# Side-chain swaps in a nanobody against calpain-7

The target is calpain-7 from *Paramuricea clavata*, possibly a single domain of it.

Target sequence: MVDIQSLCDDGRKFATEAVKYDEAGDIEQAIFFYSEASDALLKAWSVDNSLNIRSKVENYIARAEELYQHKGNDSVKKPLKSSQQVGDSTSFLFII

Starting nanobody (VHH), numbered sequentially along the chain: QVQLQESGGGLVQAGGSLRLSCAASGTIFRKNSMGWYRQAPGKEREFVATIFILGITYYADSVKGRFTISRDNAKNTVYLQMNSLKPEDTAVYYCAVIKRGFDDVAYWGQGTQVTVSS

Predicted starting complex, target first:
């Protein structure tokens, strides 16, 4: 039997790590942990669709994909909107 | 011009398996999530599975555990492996290019018929 609470807890922990590495500019670790967070939360959501986590997963996946697109750039800077994500949207996304 | 080339549909007995394929242009494939939808006669088109650029997957409840979506980046192809097929799986299956999120479909394939006989 899948433990939904454990999956949600894992999702929160991985998302916390993802933001930490994102803020530190460690793009590869940020991508990894956003992906792990998304995977855990999607497993939970597939068992209980009443969980209000769809937008959080969409945002984590979108951020991981954005970072992936910039991975090979000489100027590895956060996009103009990333400071808003870290300050407002990103912090909110990790409070589940 | 987006080209989605679906294949692998057909007639199969209940309990059987099929593998659907959908080839896309390399640019479309690399920049987008890909998915499968299906439409049975007289019903609305429904979600089956999505695979994101980074390989994360998500499935409709009705197919979870029986269907597997995968992608082959070398061939710019997305697959749907369908096992333990039931008559209720009979539908036209559509490959889709997903622009954003889970369900913002930008382009549809022409569809391939899957018929599961009892």
């Amino acid at each position: 039997m899948v433990d939904i609470q454990s999956l949600c807890d894992d999702g929160r922990k991985f998302a916390t790590e993802a933001v930490k590495y994102d803020e530190a500019g460690d793009i590869e670790q940020a991508i990894f942990f956003y992906s792990e967070a998304s995977d855990a939360l999607l497993k939970a959501w597939s068992v209980d669709n009443s969980l209000n986590i769809r937008s959080k997963v969409e945002n984590y996946i979108a951020r991981a994909e954005e970072l992936y697109q910039h991975k090979g750039n000489d100027s590895v800077k956060k996009p103009l909107k990333s400071s808003q994500q870290v300050g407002d949207s990103t912090s909110f996304l990790f409070i589940i | 011009q987006v080209q989605l080339q679906e294949s692998g549909g057909g007639l199969v007995q209940a309990g059987g398996s099929l593998r659907l394929s959908c080839a896309a242009s390399g640019t479309i494939f690399r920049k987008n999530s890909m998915g499968w939808y299906r439409q049975a006669p007289g019903k609305e088109r429904e979600f089956v599975a999505t695979i994101f650029i980074l390989g994360i997957t998500y499935y409709a409840d009705s197919v979870k555990g029986r269907f597997t979506i995968s992608r082959d980046n070398a061939k710019n192809t997305v697959y749907l492996q369908m096992n333990s097929l039931k008559p209720e799986d009979t539908a036209v299956y559509y490959c889709a290019v997903i622009k954003r999120g889970f369900d913002d479909v930008a382009y549809w394939g022409q569809g391939t018929q899957v018929t599961v006989s009892s």

Every structure and binding outcome here is a computed prediction, with no experimental measurement behind it.

## The CDR2 loop and its surroundings

Round 1. With I53F introduced, the binder's predicted affinity for the target falls sharply. In the starting design, which is the incumbent, CDR2 residue I53 rests against the target's E65. The variant has no dependable pose, so it is only an inference that a rigid ring fits here less well than the smaller isoleucine.

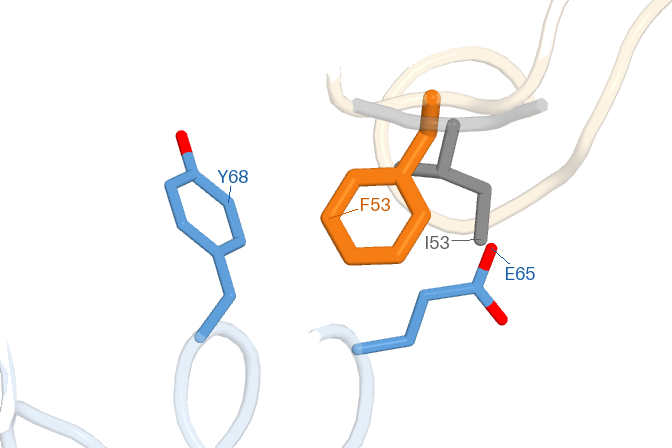
I53F beside target E65 and Y68, with the old side chain gray, the new one orange and target residues blue. Only one of the repeated predictions is pictured each time, with dashes for its possible hydrogen bonds; a bond that most other predictions lack is treated as absent in the text.

Round 2. Relative to the incumbent, I56T makes the nanobody a much poorer predicted binder. Its I56, also in CDR2, lies against target S35 and I61. Threonine keeps the branched shape but is shorter and polar, which probably costs nonpolar contact, although the model cannot place the variant reliably.

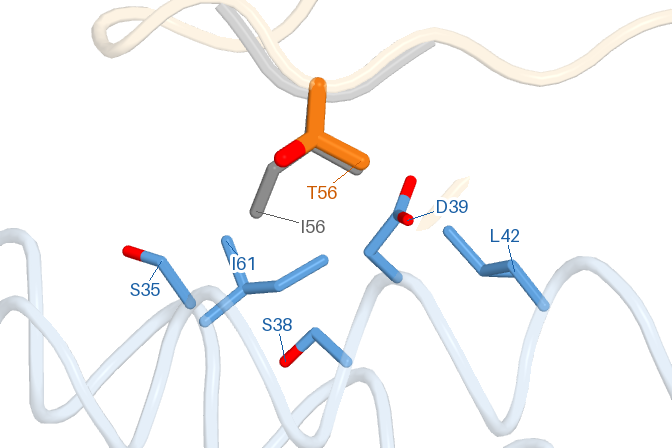
I56T, laid onto the incumbent's pose, near target S35, L42 and I61.

Round 3. Should I56N+D103Y be made, recognition of the target is expected to deteriorate severely. The binder puts an amide where I56 met target I61, and gives up the salt bridge from D103, in CDR3, to target R54. Either swap could be responsible, and no clear binding mode emerges.

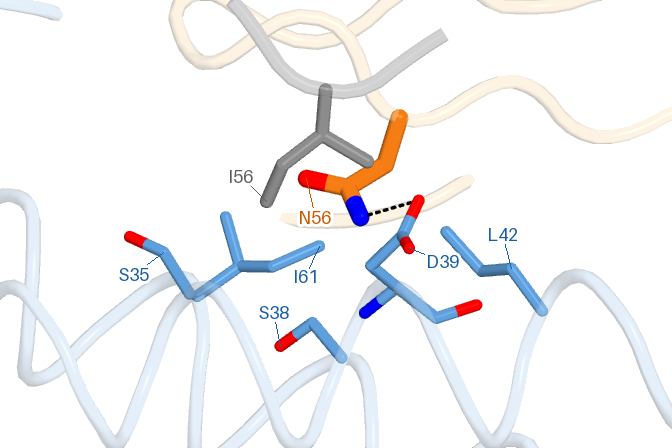
I56N near target S35, D39 and I61.

Round 4. The I56E+G101H variant's predicted engagement with the target fades markedly, and its pose is unresolved. Glutamate would bring a negative charge near the target's acidic D39, while histidine adds bulk in CDR3 where G101 only grazed target E58. Their effects cannot be separated, but every polar replacement of I56 so far belongs to a losing design.

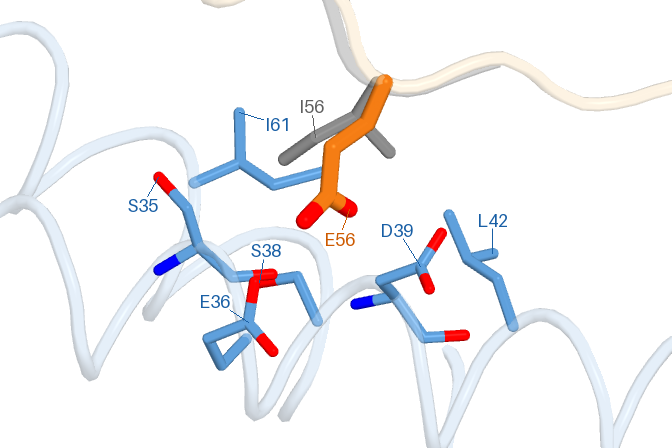
I56E, overlaid on the incumbent's pose, near target S35, D39 and I61.

Round 5. With L54Y introduced, computed affinity drops steeply. The binder's L54 sits against A64, E65 and Y68 on a target helix. Tyrosine may have trouble accommodating its hydroxyl there, but without a trustworthy pose this remains a guess.

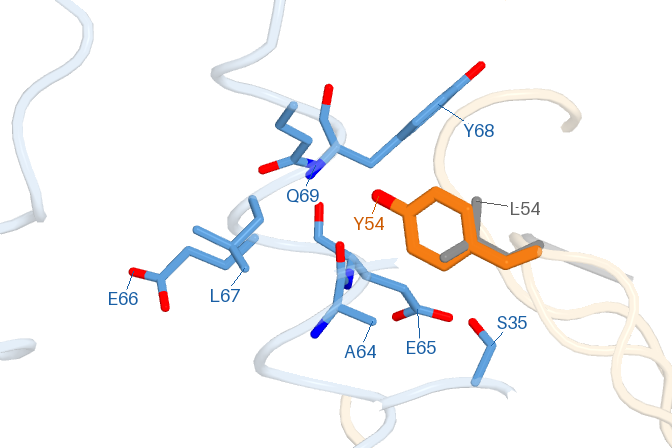
L54Y, placed on the incumbent's pose, near target A64, E65 and Y68.

Round 6. Relative to the incumbent, F52D+L54F yields a poorer predicted binder, with no settled pose. The binder's F52 had covered target I61, and aspartate is a poor partner for that hydrocarbon side chain. This could account for the loss, so the round says little about phenylalanine at position 54.

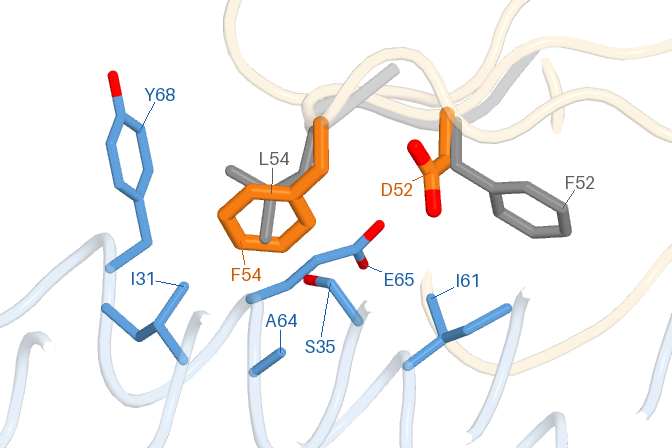
F52D+L54F, superimposed on the incumbent's pose, near target I61, A64 and Y68.

Round 7. Should S33D+L54I be made, recognition is predicted to continue essentially unaltered. The binder's I54 reaches target A64, E65 and Y68, just as leucine did. In CDR1, S33 scarcely reached target E65, whereas D33 sets a like charge close to it. The pair is tolerated but offers no advantage, and the incumbent stays.

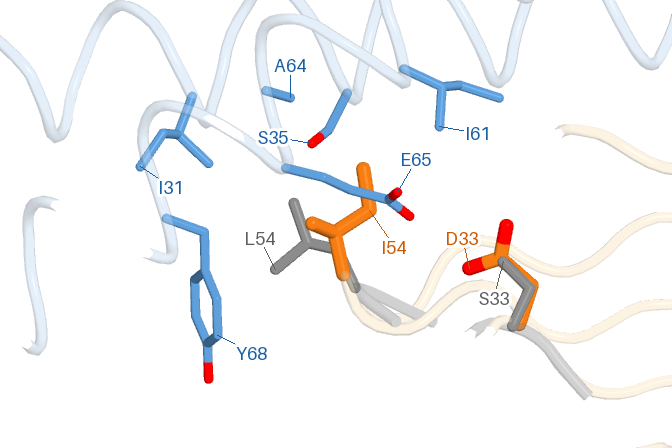
S33D+L54I near target A64, E65 and Y68.

## The CDR3 loop

Round 8. The D103I variant's engagement with the target likely fades, according to the model, which finds no reliable pose. Isoleucine cannot form the salt bridge that the binder's D103 makes with target R54. Since this swap comes alone, it suggests that the charge pair contributes.

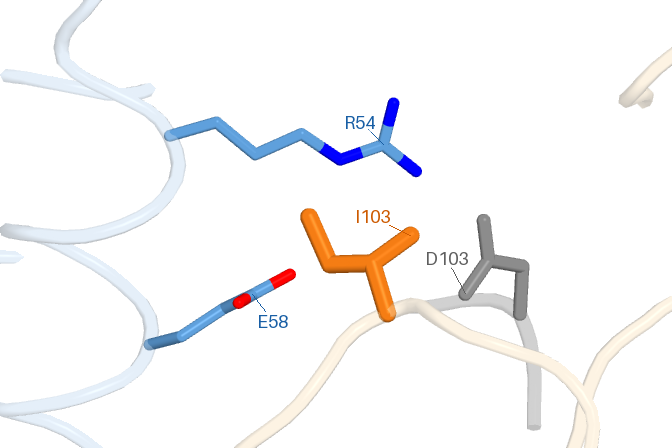
D103I near target R54 and E58.

Round 9. With D103E introduced, predicted affinity falls, and the binder's placement is uncertain. Glutamate keeps the negative charge but carries it one methylene farther out. Charge alone therefore seems insufficient, and pairing with target R54 may depend on aspartate's shorter reach.

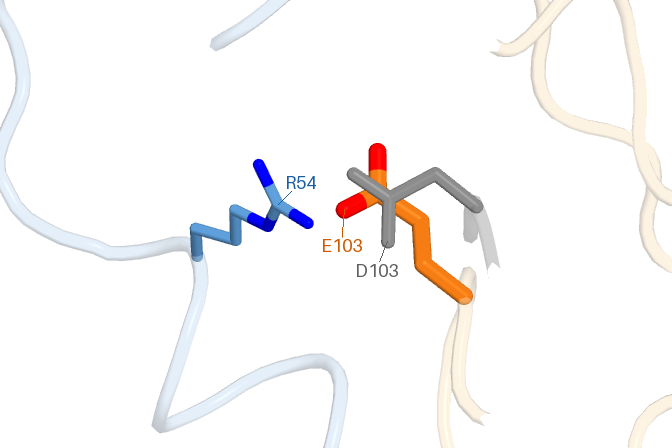
D103E beside target R54.

Round 10. Relative to the incumbent, F102W makes the nanobody a better predicted binder. Its F102 lay among target L42, W45, R54, V57 and E58, and tryptophan retains all of these except E58. The larger ring plausibly covers this mostly nonpolar patch more fully. Elsewhere, the binder's R100 gains a salt bridge to target E58 and its I53 reaches target Y68, so some benefit may be indirect. This variant becomes the incumbent.

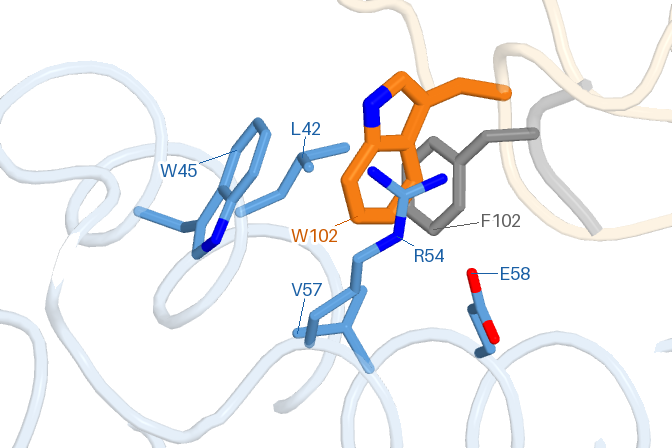
F102W among target L42, W45, R54, V57 and E58.

## The helical face under both loops

Round 11. Should L54F+I56M be made, recognition is expected to improve greatly. The binder's F54 keeps leucine's contacts with target A64, E65 and Y68 and extends to I31, S35 and I61. Its I56 touched only target S35 in the incumbent, whereas the longer, flexible M56 also reaches S38 and D39.

Elsewhere, binder S33 gains a hydrogen bond to target E65 and binder I53 meets target Q69, while binder Y58 leaves target W45. Broader coverage by nonpolar side chains probably explains the gain, though neither swap can be credited alone. Both are carried forward.

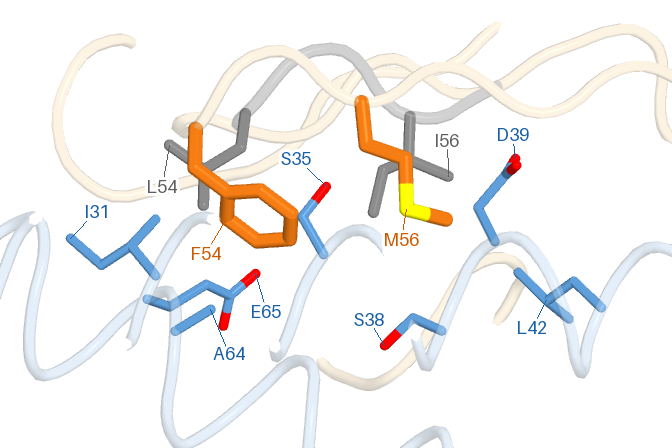
L54F+I56M near target I31, S35, S38, D39, A64 and E65.

Round 12. The Y58E+G101K variant's modelled engagement weakens drastically, leaving no credible pose. The binder's Y58, in CDR2, had leaned on target L42, a nonpolar partner ill suited to glutamate. Lysine, meanwhile, must fit where G101 lightly brushed target E58 and I61. Either could be the cause.

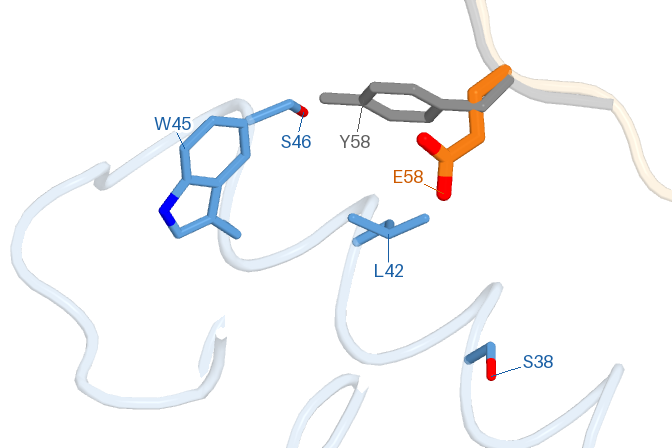
Y58E, laid onto the incumbent's pose, near target L42, W45 and S46.

Round 13. With Y58K+G101L introduced, predicted affinity falls a long way, and again the pose is undetermined. The charge facing target L42 is now positive, and the side chain replacing the binder's glycine is nonpolar. This round and the previous one share a charge at binder position 58 and added bulk at 101, so they cannot tell us which matters more.

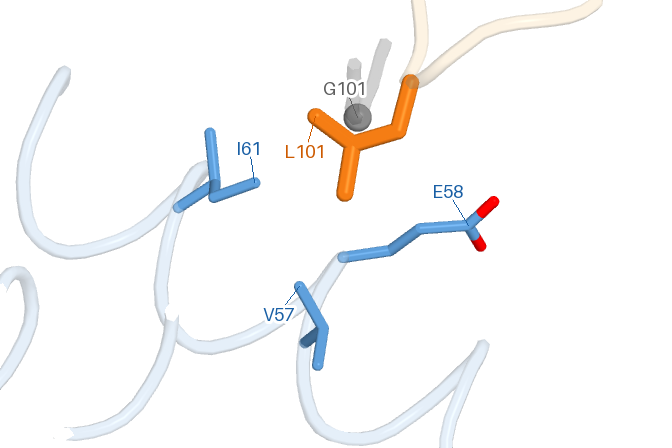
G101L, overlaid on the incumbent's pose, near target V57, E58 and I61.

Round 14. Relative to the incumbent, F54L+W102T gives a far poorer predicted binder that cannot be placed with confidence. Leucine withdraws the ring that reached target I31, S35 and I61, and threonine is too small to replace tryptophan over target L42, W45 and V57. Shrinking both side chains presumably leaves too little nonpolar surface buried.

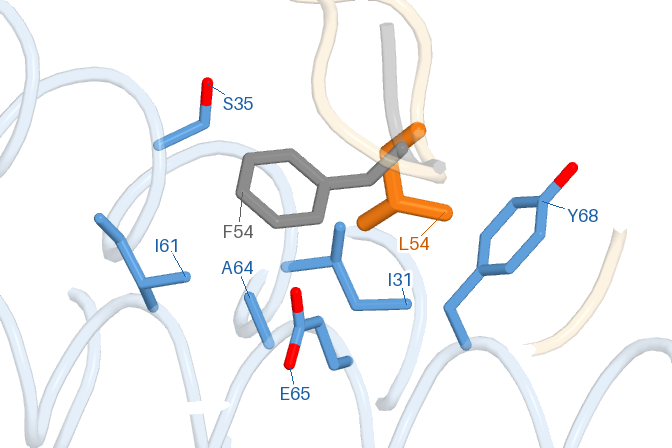
F54L, set on the incumbent's pose, near target I31, S35, I61 and Y68.

Round 15. Should Y58L be made, predicted recognition stays about the same. Leucine contacts target L42 as tyrosine did, suggesting that this spot needs neither ring nor hydroxyl. The binder's W102 picks up target I61 while its F54 loses target S35. The incumbent keeps Y58.

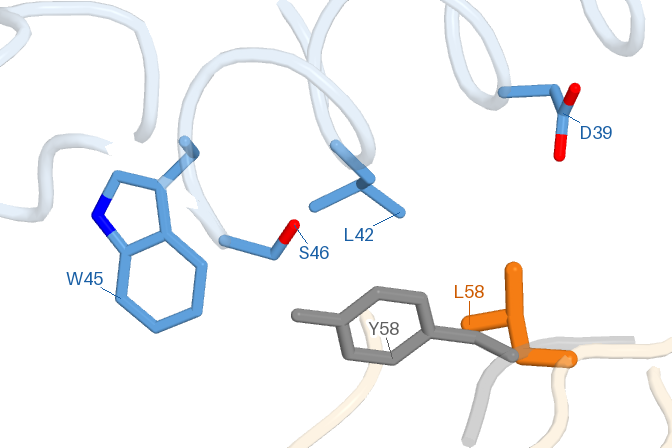
Y58L near target L42 and W45.

Round 16. The F54R+T57L variant's engagement is predicted to fade severely, with no well-defined pose. Arginine replaces the binder's ring with a charged group at a site lined partly by target I31, I61 and A64, which seems unfavorable despite the nearby E65. The binder's T57 had only skimmed target D39, but a cost from leucine cannot be excluded.

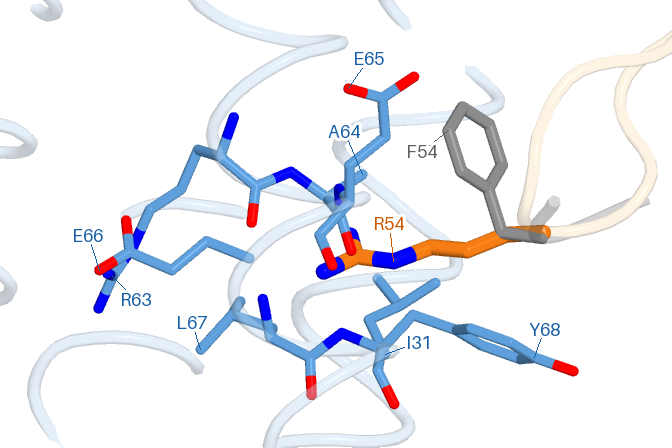
F54R, superimposed on the incumbent's pose, near target I31, A64, E65 and Y68.

## Around the target's E58 and E65

Round 17. With G101R introduced, computed affinity plunges. Where glycine made only glancing contact, the binder's R101 lies along target E58 and forms a salt bridge with it, and W102 gains target I61. However, the binder's R100 loses its own bridge to E58, and the new arginine approaches the like-charged target R54. One bridge thus replaces another, probably at the price of repulsion. Since variants with histidine, lysine or leucine here also lose, the loop may need glycine's small size or backbone freedom.

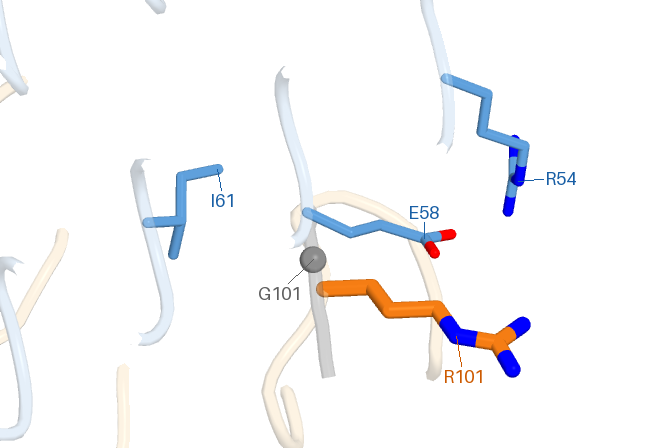
G101R near target R54, E58 and I61.

Round 18. Relative to the incumbent, S33A+Y58L makes the nanobody a better predicted binder. Its A33 gives up serine's hydrogen bond and hardly contacts target E65, L58 keeps target L42, and M56 shifts from target D39 to I61. Because Y58L alone was neutral on the same incumbent, the gain points to S33A, by itself or in concert with leucine. The contacts do not clearly explain it, though the hydrogen bond appears dispensable. Both swaps enter the incumbent.

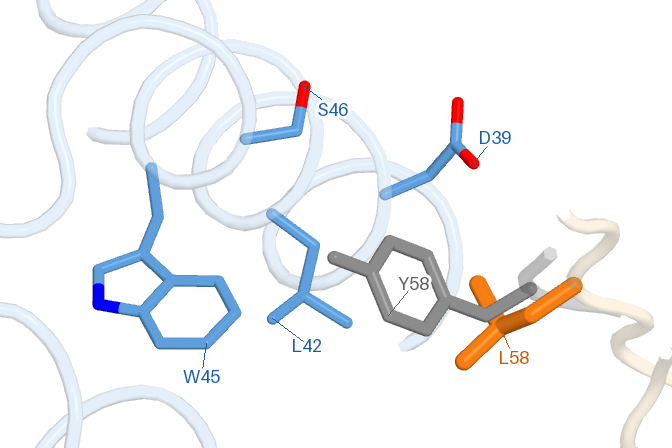
Y58L near target D39, L42 and W45.

Round 19. Should I53F+R100N be made, recognition is expected to deteriorate. The binder's F53 holds target E65 and Y68 but loses Q69, which isoleucine reached. Its N100 makes no lasting contact, whereas R100 lay against target E58 and formed a salt bridge with it. Binder M56 also slips off target I61. Losing the bridge plausibly hurts, but I53F was unfavorable alone in round 1 and may share the blame. The incumbent stands.

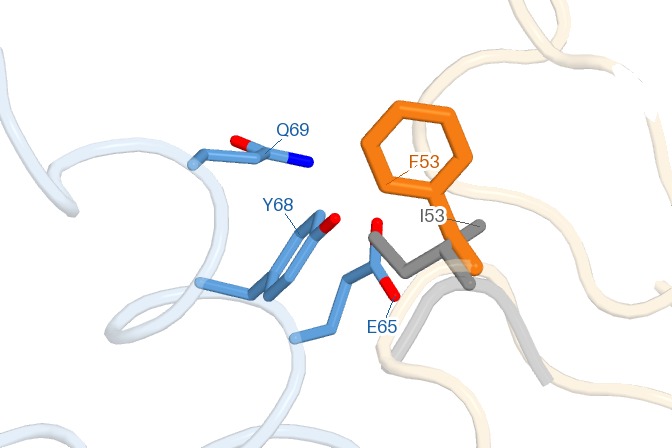
I53F near target E65, Y68 and Q69.

## What the target wants from a binder

The best design overall is that of round 18, carrying S33A+L54F+I56M+Y58L+F102W. It has a confidently modelled interface and is predicted to bind far better than the starting nanobody.

Final sequence: QVQLQESGGGLVQAGGSLRLSCAASGTIFRKNAMGWYRQAPGKEREFVATIFIFGMTLYADSVKGRFTISRDNAKNTVYLQMNSLKPEDTAVYYCAVIKRGWDDVAYWGQGTQVTVSS

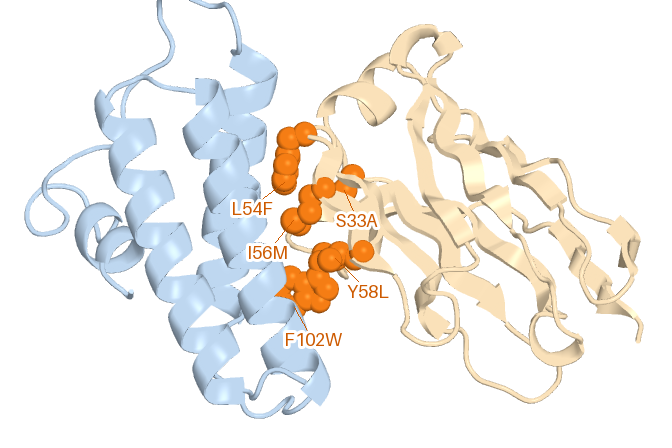
The whole final complex, with the target pale blue, the binder pale orange and the side chains that differ from the start as orange spheres.

The predictions favor broad nonpolar coverage of the target's helices, built around two aromatic side chains. Binder W102 covers target L42, W45, R54 and V57, while binder F54, introduced together with M56, spans the surface from target I31 and S35 to I61 and Y68. Supporting them in the binder are phenylalanine at 52 over target I61, isoleucine at 53 against target E65, Y68 and Q69, and methionine at 56 along target S35, S38 and I61. Leucine or tyrosine at binder position 58 serves target L42, and alanine at 33 is favored alongside that leucine.

Two charge pairs complete the interface: binder R100 with target E58, and binder D103 with target R54, where even glutamate is a poorer substitute.

The predictions argue against polar residues at binder position 56, phenylalanine at 53, tyrosine at 54 and enlarging G101. They also disfavor charges at binder positions 52, 54 and 58, though that evidence comes only from paired swaps. On this surface, matching the size and reach of each side chain appears to matter more than adding polar contacts.